The target is a DUF86 domain-containing protein from Candidatus Roizmanbacteria, possibly just one domain of it. The site takes in the N-terminal tail, neighboring helical surfaces and the C-terminal end.

Target sequence: MKRKGLERIIHIKECIEKILNATRTTTRAGLENDDILFTALTRWIEIIGEAAKYVPDEIVSAFPQIPWKEMAGMRDIVAHDYDDVDVDEIWNVVQKDIPLLKTELDKIPIT

The binder is an antibody Fv, numbered sequentially along each of its heavy and light chains.

Starting design: VH: QVQLQQSGAELMNPGASVKISCKSTGYSNNSYYIEWVKQRPGHGLEWMGEIHLARGFVNHNEKFKGKAIFTADASSNTAYMELSSLTSEDSAVYYCARDVDYDDEYEEYWGQGTLVTVSA VL: DVLMTQTPLSLPVSLGDQASISCRSSQTLLDYLDDNLLEWYLQKPGQSPKLLIYKASNRASGVPDRVSGSGSGTDFTLKISRVEAEDLGVYYCFQDLGYPSTFGGGTKLEIK

A model of the two together, with the target as the first chain:
């Protein structure tokens, strides 16, 4: 049986770091013109949303300031048909939501 | 080298409470989960829940919420499970388990089991 | 809860036979990282369970090559290519994706 409760948090934080590293110098126009980066961001956002659904209720209750429900809803941003995913929606997640989530999730004692 | 030592067998009256211990030795890190598993005679294995030894985070199988309480003493690397309002349905062997990640190796260690018998 | 259904319930064999045990889950065990979070355990009489396989197909430390796991999604198989006496006991599959984590009902591998 693997370490379960905190493992989901580790997966979320890893995806956040990947997003931040990949977009450090990216513009909106740069994102629109980079299909590989756009696909990678979409996948990492999907993972964050899916992993959040498997975070145990007792961890969720211990950190009520973390927007767990909104985080789980991030999958819905990219869960439509592929043609429906808007560059502006991904850009807003990267620029607004991801930095906020990093700040809040760093408050969970992992070790 | 990791070993899990559980407390000894218990013979209990109906309605009583019992507390089972699980001590981990042979590894200095306390950042791990202890899993609790129930096995009734003639039945299979049933996952009861888990506790993070260092952080105290608990995840219950809902079936055992209110029956089992998980606690831990990180300084002694010991996890506890308390069973309350004992009935014959609680007569079982209870196991604790943990895992250890060693670079490229995944290992899992189980206690020897604690038999709880609730008299009729 | 994720229901884990093992077949057969009892599997009589002769030493040296191949054995095959099936585990079916009520939901996919393929997680968001594309890992199948399914484990196999062996419990010998009077002993604690022992991990054999994790993530559907990876052998745990000390598990012989004749023991293998396969499958994905909802259908999984444990195979023993040449049964030895040390392989006798009850085999359990276990899912670790959903809460609560759940075991299969067990398969007793025994001599004919």
């Amino acid at each position: 049986m693997k370490r379960k409760g905190l493992e989901r948090i580790i997966h979320i934080k890893e995806c956040i770091e990947k997003i931040l590293n990949a977009t450090r110098t990216t513009t909106r126009a740069g994102l629109e013109n980079d299909d590989i980066l756009f696909t990678a961001l979409t996948r990492w956002i999907e993972i964050i949303g899916e992993a959040a659904k498997y975070v145990p209720d007792e961890i969720v209750s211990a950190f009520p300031q973390i927007p767990w429900k909104e985080m789980a809803g991030m999958r819905d941003i990219v869960a439509h048909d592929y043609d429906d995913v808007d560059v502006d929606e991904i850009w807003n997640v990267v620029q607004k939501d991801i930095p906020l989530l990093k700040t809040e999730l760093d408050k969970i004692p992992i070790t | 080298q990791v070993q899990l030592q559980q407390s000894g067998a218990e013979l209990m009256n109906p309605g009583a409470s019992v507390k089972i211990s699980c001590k981990s030795t042979g590894y200095s890190n306390n950042s791990y989960y202890i899993e609790w598993v129930k096995q009734r005679p003639g039945h299979g294995l049933e996952w009861m829940g888990e506790i993070h030894l260092a952080r105290g985070f608990v995840n219950h199988n809902e079936k055992f919420k209110g029956k089992a309480i998980f606690t831990a003493d990180a300084s002694s690397n010991t996890a506890y499970m308390e069973l309350s309002s004992l009935t014959s349905e609680d007569s079982a062997v209870y196991y604790c388990a943990r895992d250890v990640d060693y670079d490229d190796e995944y290992e899992e260690y189980w206690g020897q089991g604690t038999l709880v018998t609730v008299s009729a | 809860d994720v229901l884990m259904t093992q077949t057969p319930l009892s599997l009589p064999v002769s030493l040296g036979d191949q054995a095959s045990i099936s585990c079916r889950s009520s939901q996919t065990l393929l997680d968001y990282l594309d890992d199948n979070l399914l484990e196999w355990y062996l419990q010998k009489p009077g002993q604690s369970p022992k991990l054999l396989i994790y993530k559907a197909s990876n052998r745990a430390s000390g598990v012989p090559d004749r023991v293998s796991g396969s499958g994905s999604g909802t259908d999984f198989t444990l195979k023993i290519s040449r049964v030895e006496a040390e392989d006798l006991g009850v085999y359990y599959c276990f899912q670790d994706l959903g809460y609560p984590s759940t075991f299969g009902g067990g398969t007793k591998l025994e001599i004919k």

None of these binders has been made or tested, so structures and binding outcomes alike are computed. Each trial modifies the working design, meaning the best one so far, and is compared with it.

## Trial 1: heavy 31, light 33

The binder with heavy p.Ser31Thr and light p.Leu33Arg is predicted to bind less avidly than the working design. In CDR-L1, Leu33 rests against target His11 and Ile47. Arginine keeps His11 and pairs with target Glu14, but gives up Ile47. Heavy Thr31 loses serine's faint touch on the target's C-terminus. The new salt bridge may not repay the lost hydrophobic packing, and neither replacement stays.

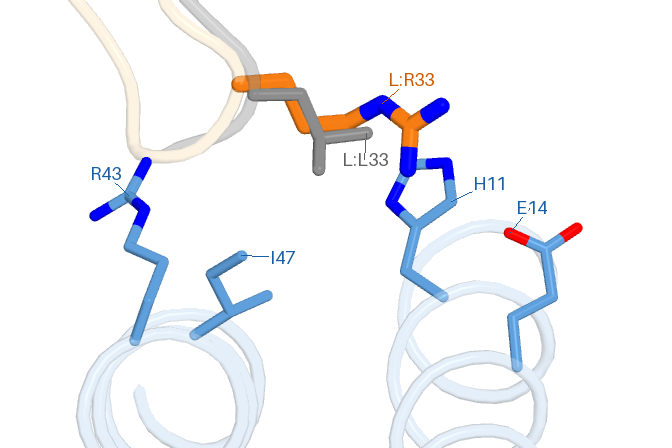
Light p.Leu33Arg near target His11, Glu14 and Ile47, with the old side chain gray, the new one orange and target residues blue. Here and below, any dashes link polar atoms that lie close in one sampled model; a bond that most other predictions lack is treated as absent in the text.

## Trial 2: heavy 50, light 39 and 97

Under heavy p.Glu50Asp, light p.Glu39Lys and light p.Leu97His, predicted binding is impaired. The shorter heavy Asp50 loses glutamate's salt bridge to target Lys4. Light Lys39 drops a hydrogen bond to the target Met1 backbone, plausibly because a positive charge suits this basic tail poorly. Light His97 loses leucine's contacts with target Arg8 and Tyr54, apart from grazing Arg8. The set is discarded.

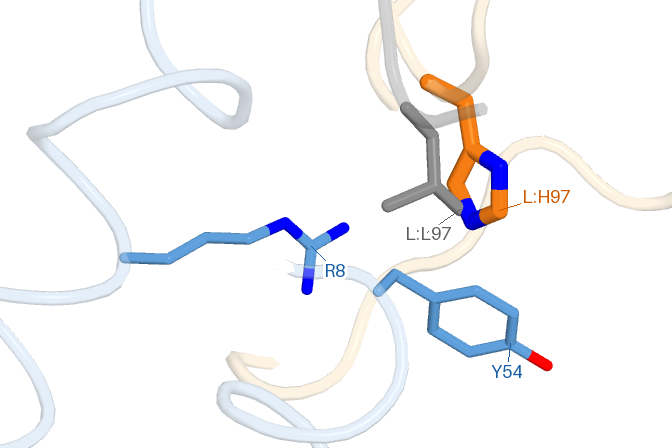
Light p.Leu97His with target Arg8 and Tyr54.

## Trial 3: heavy 55 and 103

The computed consequence of heavy p.Arg55Asn and p.Asp103Ser is strengthened binding. In CDR-H2, Arg55 lies against target Pro109 and hydrogen bonds to the Thr111 backbone, whereas the compact asparagine bonds to the Pro109 backbone. Position 103 has no lasting contact either way, and heavy Val37 gains packing on target Met1.

Both replacements join the working design, with the credit undivided. In this updated model, heavy Asp99 pairs with target Lys4, while heavy Glu50 bonds to the target Gly5 backbone.

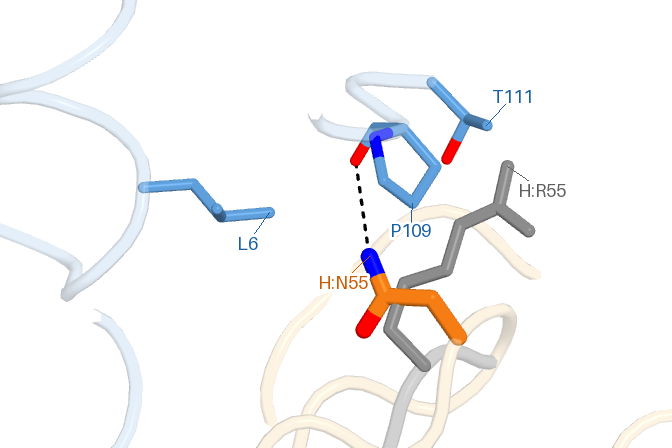
Heavy p.Arg55Asn with target Leu6, Pro109 and Thr111.

## Trial 4: heavy 31 and 59

The predicted effect of heavy p.Ser31His and p.Asn59Arg on binding is a large reduction. Ser31 now hydrogen bonds to the target Thr111 backbone, and Asn59 sits against target Pro56, with a backbone bond to Glu58. Both new side chains are larger and might crowd these spots, but the variant has no reliable docked structure to check. Both are dropped.

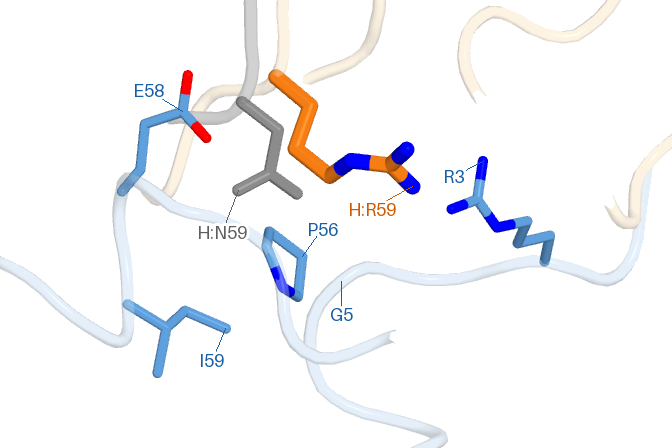
Heavy p.Asn59Arg with target Pro56, Glu58 and Ile59.

## Trial 5: heavy 50, light 39 and 94

With heavy p.Glu50Tyr, light p.Glu39Tyr and light p.Phe94Met, the binder is expected to hold the target less tightly. Heavy Tyr50 trades the bond to target Gly5 for one to the Lys4 backbone and packs against Lys4 and Leu6, but heavy His52 and Phe57 lose Leu6. Light Tyr39 gives up glutamate's bonds to the target Met1 and Lys2 backbone, and both light positions lose Met1 packing. A looser grip on the tail is a likely cost, and nothing carries forward.

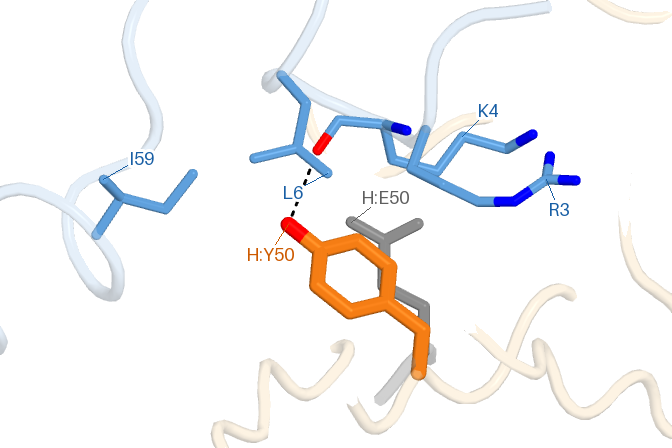
Heavy p.Glu50Tyr with target Lys4 and Leu6, the old binder overlaid on the new pose.

## Trial 6: heavy 99, light 35 and 94

Modelled binding under heavy p.Asp99Gly, light p.Asp35Tyr and light p.Phe94His is impaired. Two salt bridges disappear, heavy Asp99 to target Lys4 and light Asp35 to target Arg3, and neither new residue finds a steady partner. Light His94 still meets target Met1 as phenylalanine does, so lost charge pairing looks the likelier explanation. The working design stands.

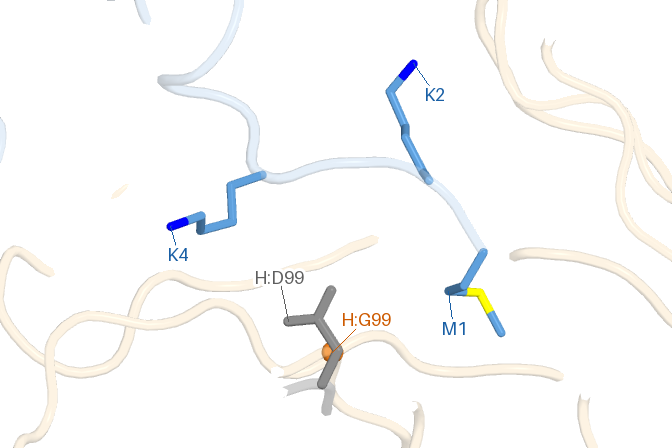
Heavy p.Asp99Gly with target Met1, Lys2 and Lys4.

## Trial 7: heavy 33 and 59

The expected consequence of heavy p.Tyr33Thr and p.Asn59Arg is greatly weakened binding. Tyr33 in CDR-H1 lies against target Lys4 and Leu6 and bonds to the Leu6 backbone, a reach threonine probably cannot match. However, Arg59 again accompanies a complex that cannot be placed with confidence, so either replacement could be responsible. Neither is kept.

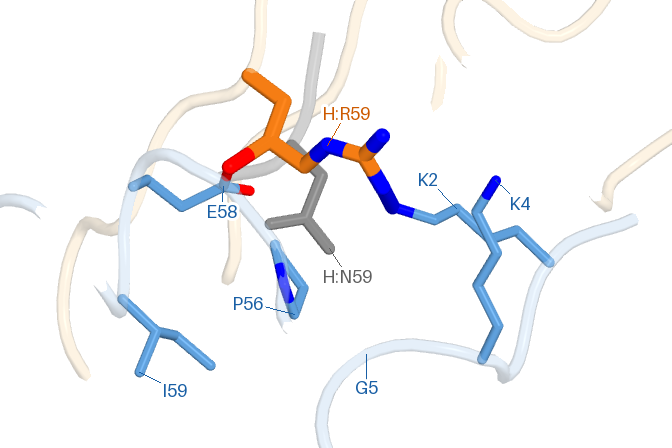
Heavy p.Asn59Arg with target Gly5, Pro56 and Glu58.

## Trial 8: light 33, 94 and 96

Light p.Leu33Arg, p.Phe94Leu and p.Asp96Phe together bring a reduction in predicted binding. Arg33 repeats its exchange of target Ile47 for Glu14, and Leu94 retains target Met1. In CDR-L3, Phe96 packs against target Lys2 and Arg3 and bonds through its own backbone, but has no carboxylate to accept hydrogen bonds from the tail. Heavy Val37 also loses Met1. All three are set aside.

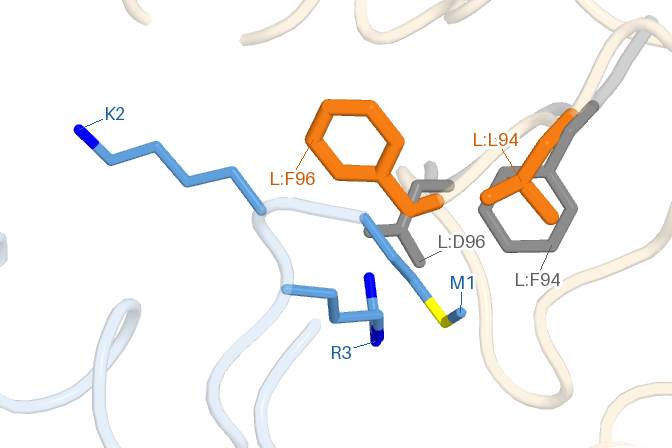
Light p.Asp96Phe and p.Phe94Leu with target Met1, Lys2 and Arg3.

## Trial 9: heavy 59 and 108, light 34

The binder carrying heavy p.Asn59Tyr, heavy p.Glu108Ala and light p.Asp34His should, by prediction, bind far less avidly. No trustworthy pose emerges. Alanine cannot make the side-chain hydrogen bond from heavy Glu108 to the target Met1 backbone, while light Asp34 only brushes target Arg43 to begin with. This is also another bulky residue at heavy 59, though never tested alone. The set is rejected.

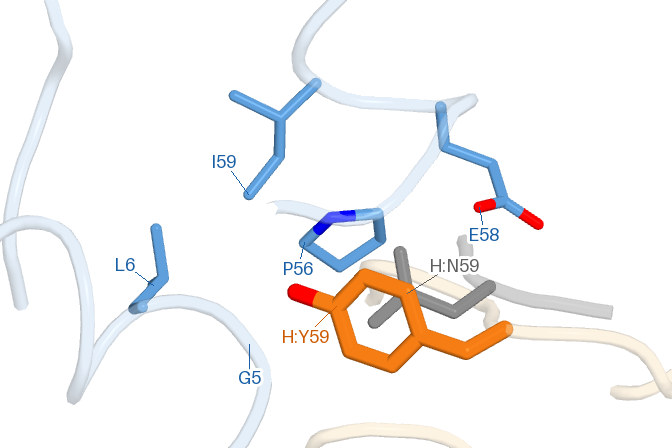
Heavy p.Asn59Tyr with target Pro56, Glu58 and Ile59.

## Trial 10: heavy 55 and 108

Under heavy p.Asn55Trp and p.Glu108Val, computed binding is severely impaired. Trp55 covers target Leu6 and Pro109 but loses asparagine's hydrogen bond, while neighboring heavy Phe57 loses target Phe63 and Pro109. Val108 no longer holds the target Met1 backbone. The added hydrophobic surface seems a poor substitute for two polar anchors, and both replacements are dropped.

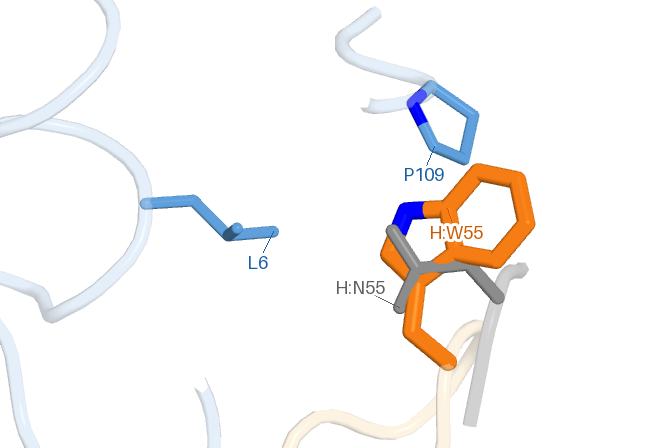
Heavy p.Asn55Trp with target Leu6 and Pro109.

## Trial 11: heavy 33 and 99, light 97

The predicted consequence of heavy p.Tyr33Glu, heavy p.Asp99His and light p.Leu97Phe is much weaker binding. They remove the ring beside target Leu6, the acid paired with target Lys4 and the leucine against target Tyr54. Without a dependable pose, what the new residues do is unknown. None is retained.

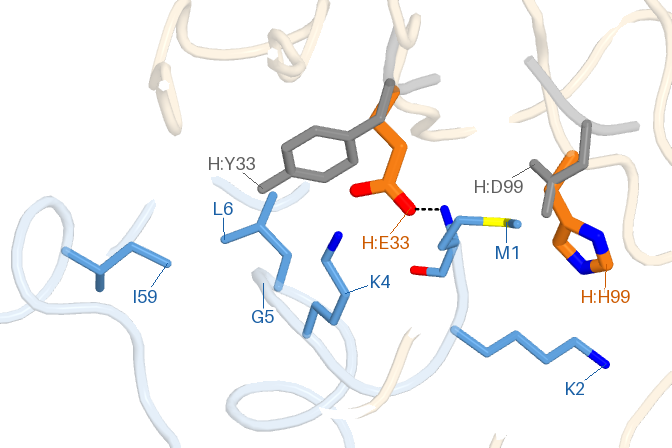
Heavy p.Tyr33Glu and p.Asp99His with target Lys2, Lys4 and Leu6.

## Trial 12: heavy 31 and 97, light 32

Heavy p.Ser31Leu, heavy p.Ala97Thr and light p.Tyr32Arg produce a large reduction in modelled binding. Light Tyr32 nestles among target His11, Ile47, Glu50, Ala51 and Tyr54, hydrogen bonding to His11, and a flexible, charged arginine may fill that space poorly. Heavy Leu31 also lacks serine's hydroxyl, while heavy Ala97 only skims target Met1. The variant's placement is too uncertain to separate these effects, and it is discarded.

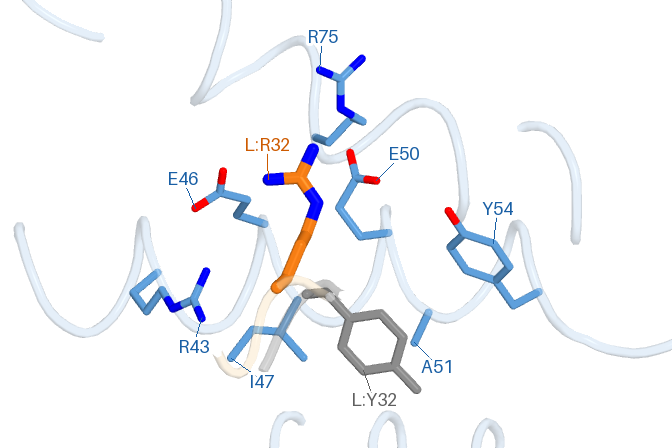
Light p.Tyr32Arg near target Ile47, Glu50 and Tyr54, the variant overlaid on the earlier design's pose.

## Trial 13: heavy 33 and 57

The binder with heavy p.Tyr33Leu and p.Phe57Trp is expected to bind less avidly than the working design. Trp57 keeps phenylalanine's hydrophobic patch of target Leu6, Ile59, Phe63 and Pro109, and adds Ile108. Leu33 packs against target Arg3 and Leu6 but loses Lys4 and the bond to the Leu6 backbone. Those losses may outweigh the extra packing, so the pair is not kept.

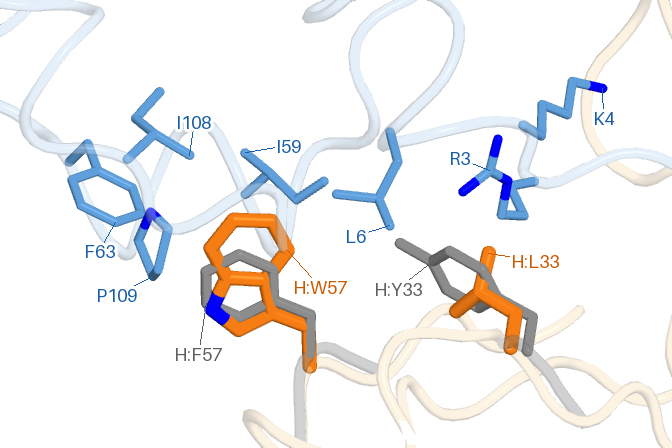
Heavy p.Phe57Trp and p.Tyr33Leu with target Leu6, Ile59, Phe63 and Ile108.

## Trial 14: heavy 108, light 96

Predicted binding under heavy p.Glu108Asp and light p.Asp96Gln is badly impaired. Heavy Asp108 keeps the charge but loses target Met1, suggesting that length matters. Light Gln96 loses the bonds to the target Lys2 and Arg3 backbone. Heavy Glu35, Val37 and Trp110 all release Met1 too, and a new salt bridge from heavy Glu50 to target Lys4 does not rescue the variant. Both replacements go.

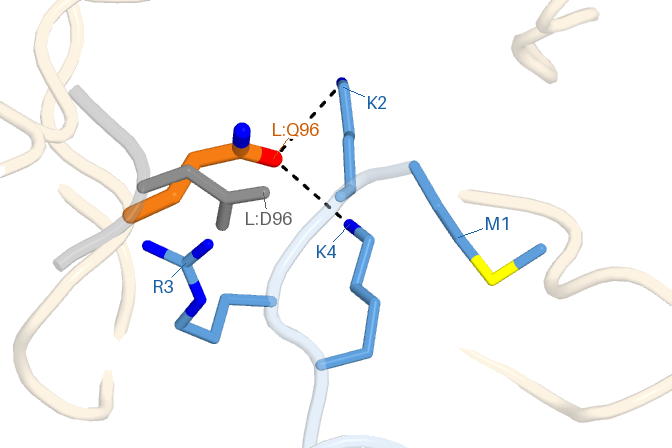
Light p.Asp96Gln with target Met1, Lys2, Arg3 and Lys4.

## Trial 15: heavy 58 and 102, light 97

The modelled consequence of heavy p.Val58Ala, heavy p.Tyr102Gly and light p.Leu97His is strengthened binding. Light His97 keeps leucine's packing on target Tyr54 and adds a hydrogen bond to it, while light Tyr32 gains one to target Arg3. Heavy 58 only grazes target Glu58 and heavy 102 has no steady contact, before or after.

All three enter the working design. Histidine is a plausible contributor, but it makes no such bond in trial 2, so its value probably depends on its surroundings.

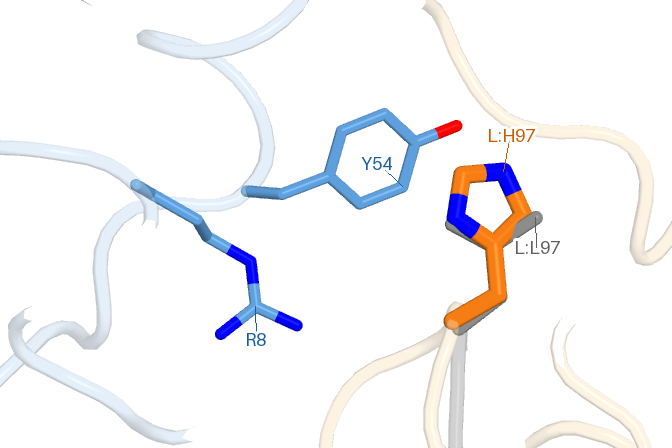
Light p.Leu97His with target Arg8 and Tyr54.

## Trial 16: heavy 50, light 32 and 54

The computed effect of heavy p.Glu50Pro, light p.Tyr32Phe and light p.Tyr54Arg on binding is a large reduction. Heavy Pro50 loses the bond to target Gly5. Light Phe32 keeps most of its packing but, lacking a hydroxyl, loses the bonds to target Arg3 and His11, along with its Arg43 and Tyr54 contacts. In the light framework, Arg54 puts a positive charge beside target Lys2, where tyrosine supplies packing. Each could hurt, and none stays.

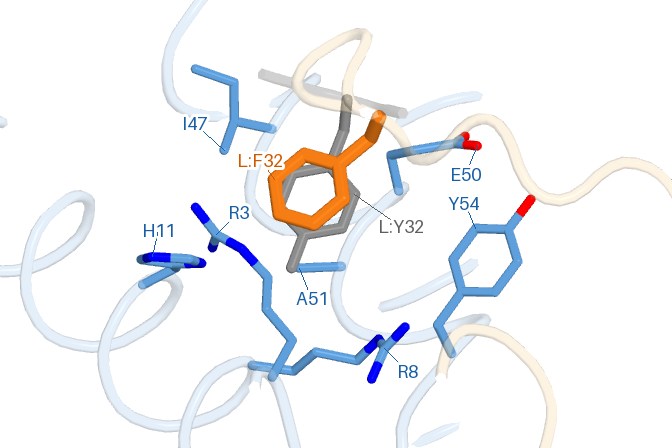
Light p.Tyr32Phe with target Arg3, His11, Ile47 and Tyr54.

## Trial 17: heavy 99 and 101

With heavy p.Asp99Val and p.Asp101Leu, the binder is predicted to bind far less avidly. These CDR-H3 aspartates pair with target Lys4 and Lys2, respectively, and hydrophobic side chains cannot offset those charges. That is a likely explanation, although no convincing pose is available to confirm it. Both are rejected.

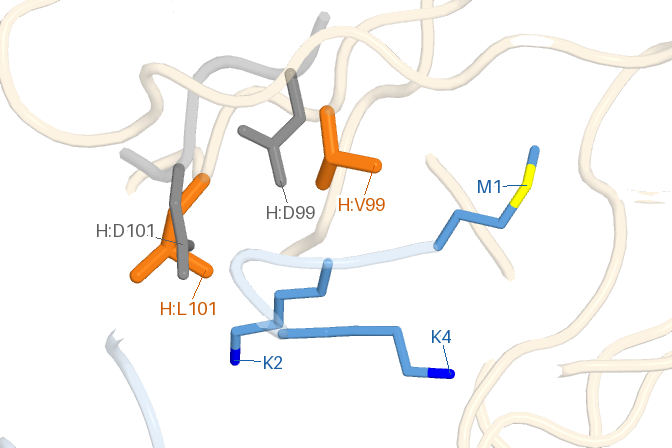
Heavy p.Asp99Val and p.Asp101Leu with target Met1, Lys2 and Lys4.

## The resulting design

The best design overall comes from trial 15, carrying heavy p.Arg55Asn, p.Val58Ala, p.Tyr102Gly and p.Asp103Ser, plus light p.Leu97His. It is predicted to bind better than the start, with moderate confidence in its modelled interface.

Final sequence: VH: QVQLQQSGAELMNPGASVKISCKSTGYSNNSYYIEWVKQRPGHGLEWMGEIHLANGFANHNEKFKGKAIFTADASSNTAYMELSSLTSEDSAVYYCARDVDGSDEYEEYWGQGTLVTVSA VL: DVLMTQTPLSLPVSLGDQASISCRSSQTLLDYLDDNLLEWYLQKPGQSPKLLIYKASNRASGVPDRVSGSGSGTDFTLKISRVEAEDLGVYYCFQDHGYPSTFGGGTKLEIK

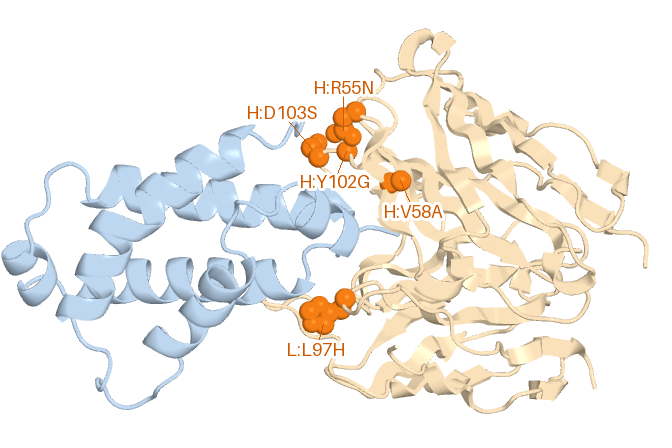
The final complex, target pale blue and binder pale orange, with side chains that differ from the start as orange spheres.

## What this target wants

Since every trial combines replacements, single-position preferences are inferences. The predictions chiefly favor an acidic cradle for the target's basic N-terminal tail. Heavy Asp99 and Asp101 pair with its lysines, while heavy Glu50, heavy Glu108, light Glu39 and light Asp96 hold its backbone. Light Phe94, heavy Val37 and heavy Trp110 pack around target Met1.

Beyond the tail, they favor tyrosines that both pack and hydrogen bond at light 32 and heavy 33, with hydrophobic light Leu33 against target Ile47 and aromatic heavy Phe57 against the Leu6 patch. Compact polar residues suit heavy 31, 55 and 59, and light His97 can bond to target Tyr54.

The predictions argue against neutralizing or shortening the tail-binding acids, adding positive charge near the tail, enlarging heavy 59, or giving up anchoring hydrogen bonds for extra bulk.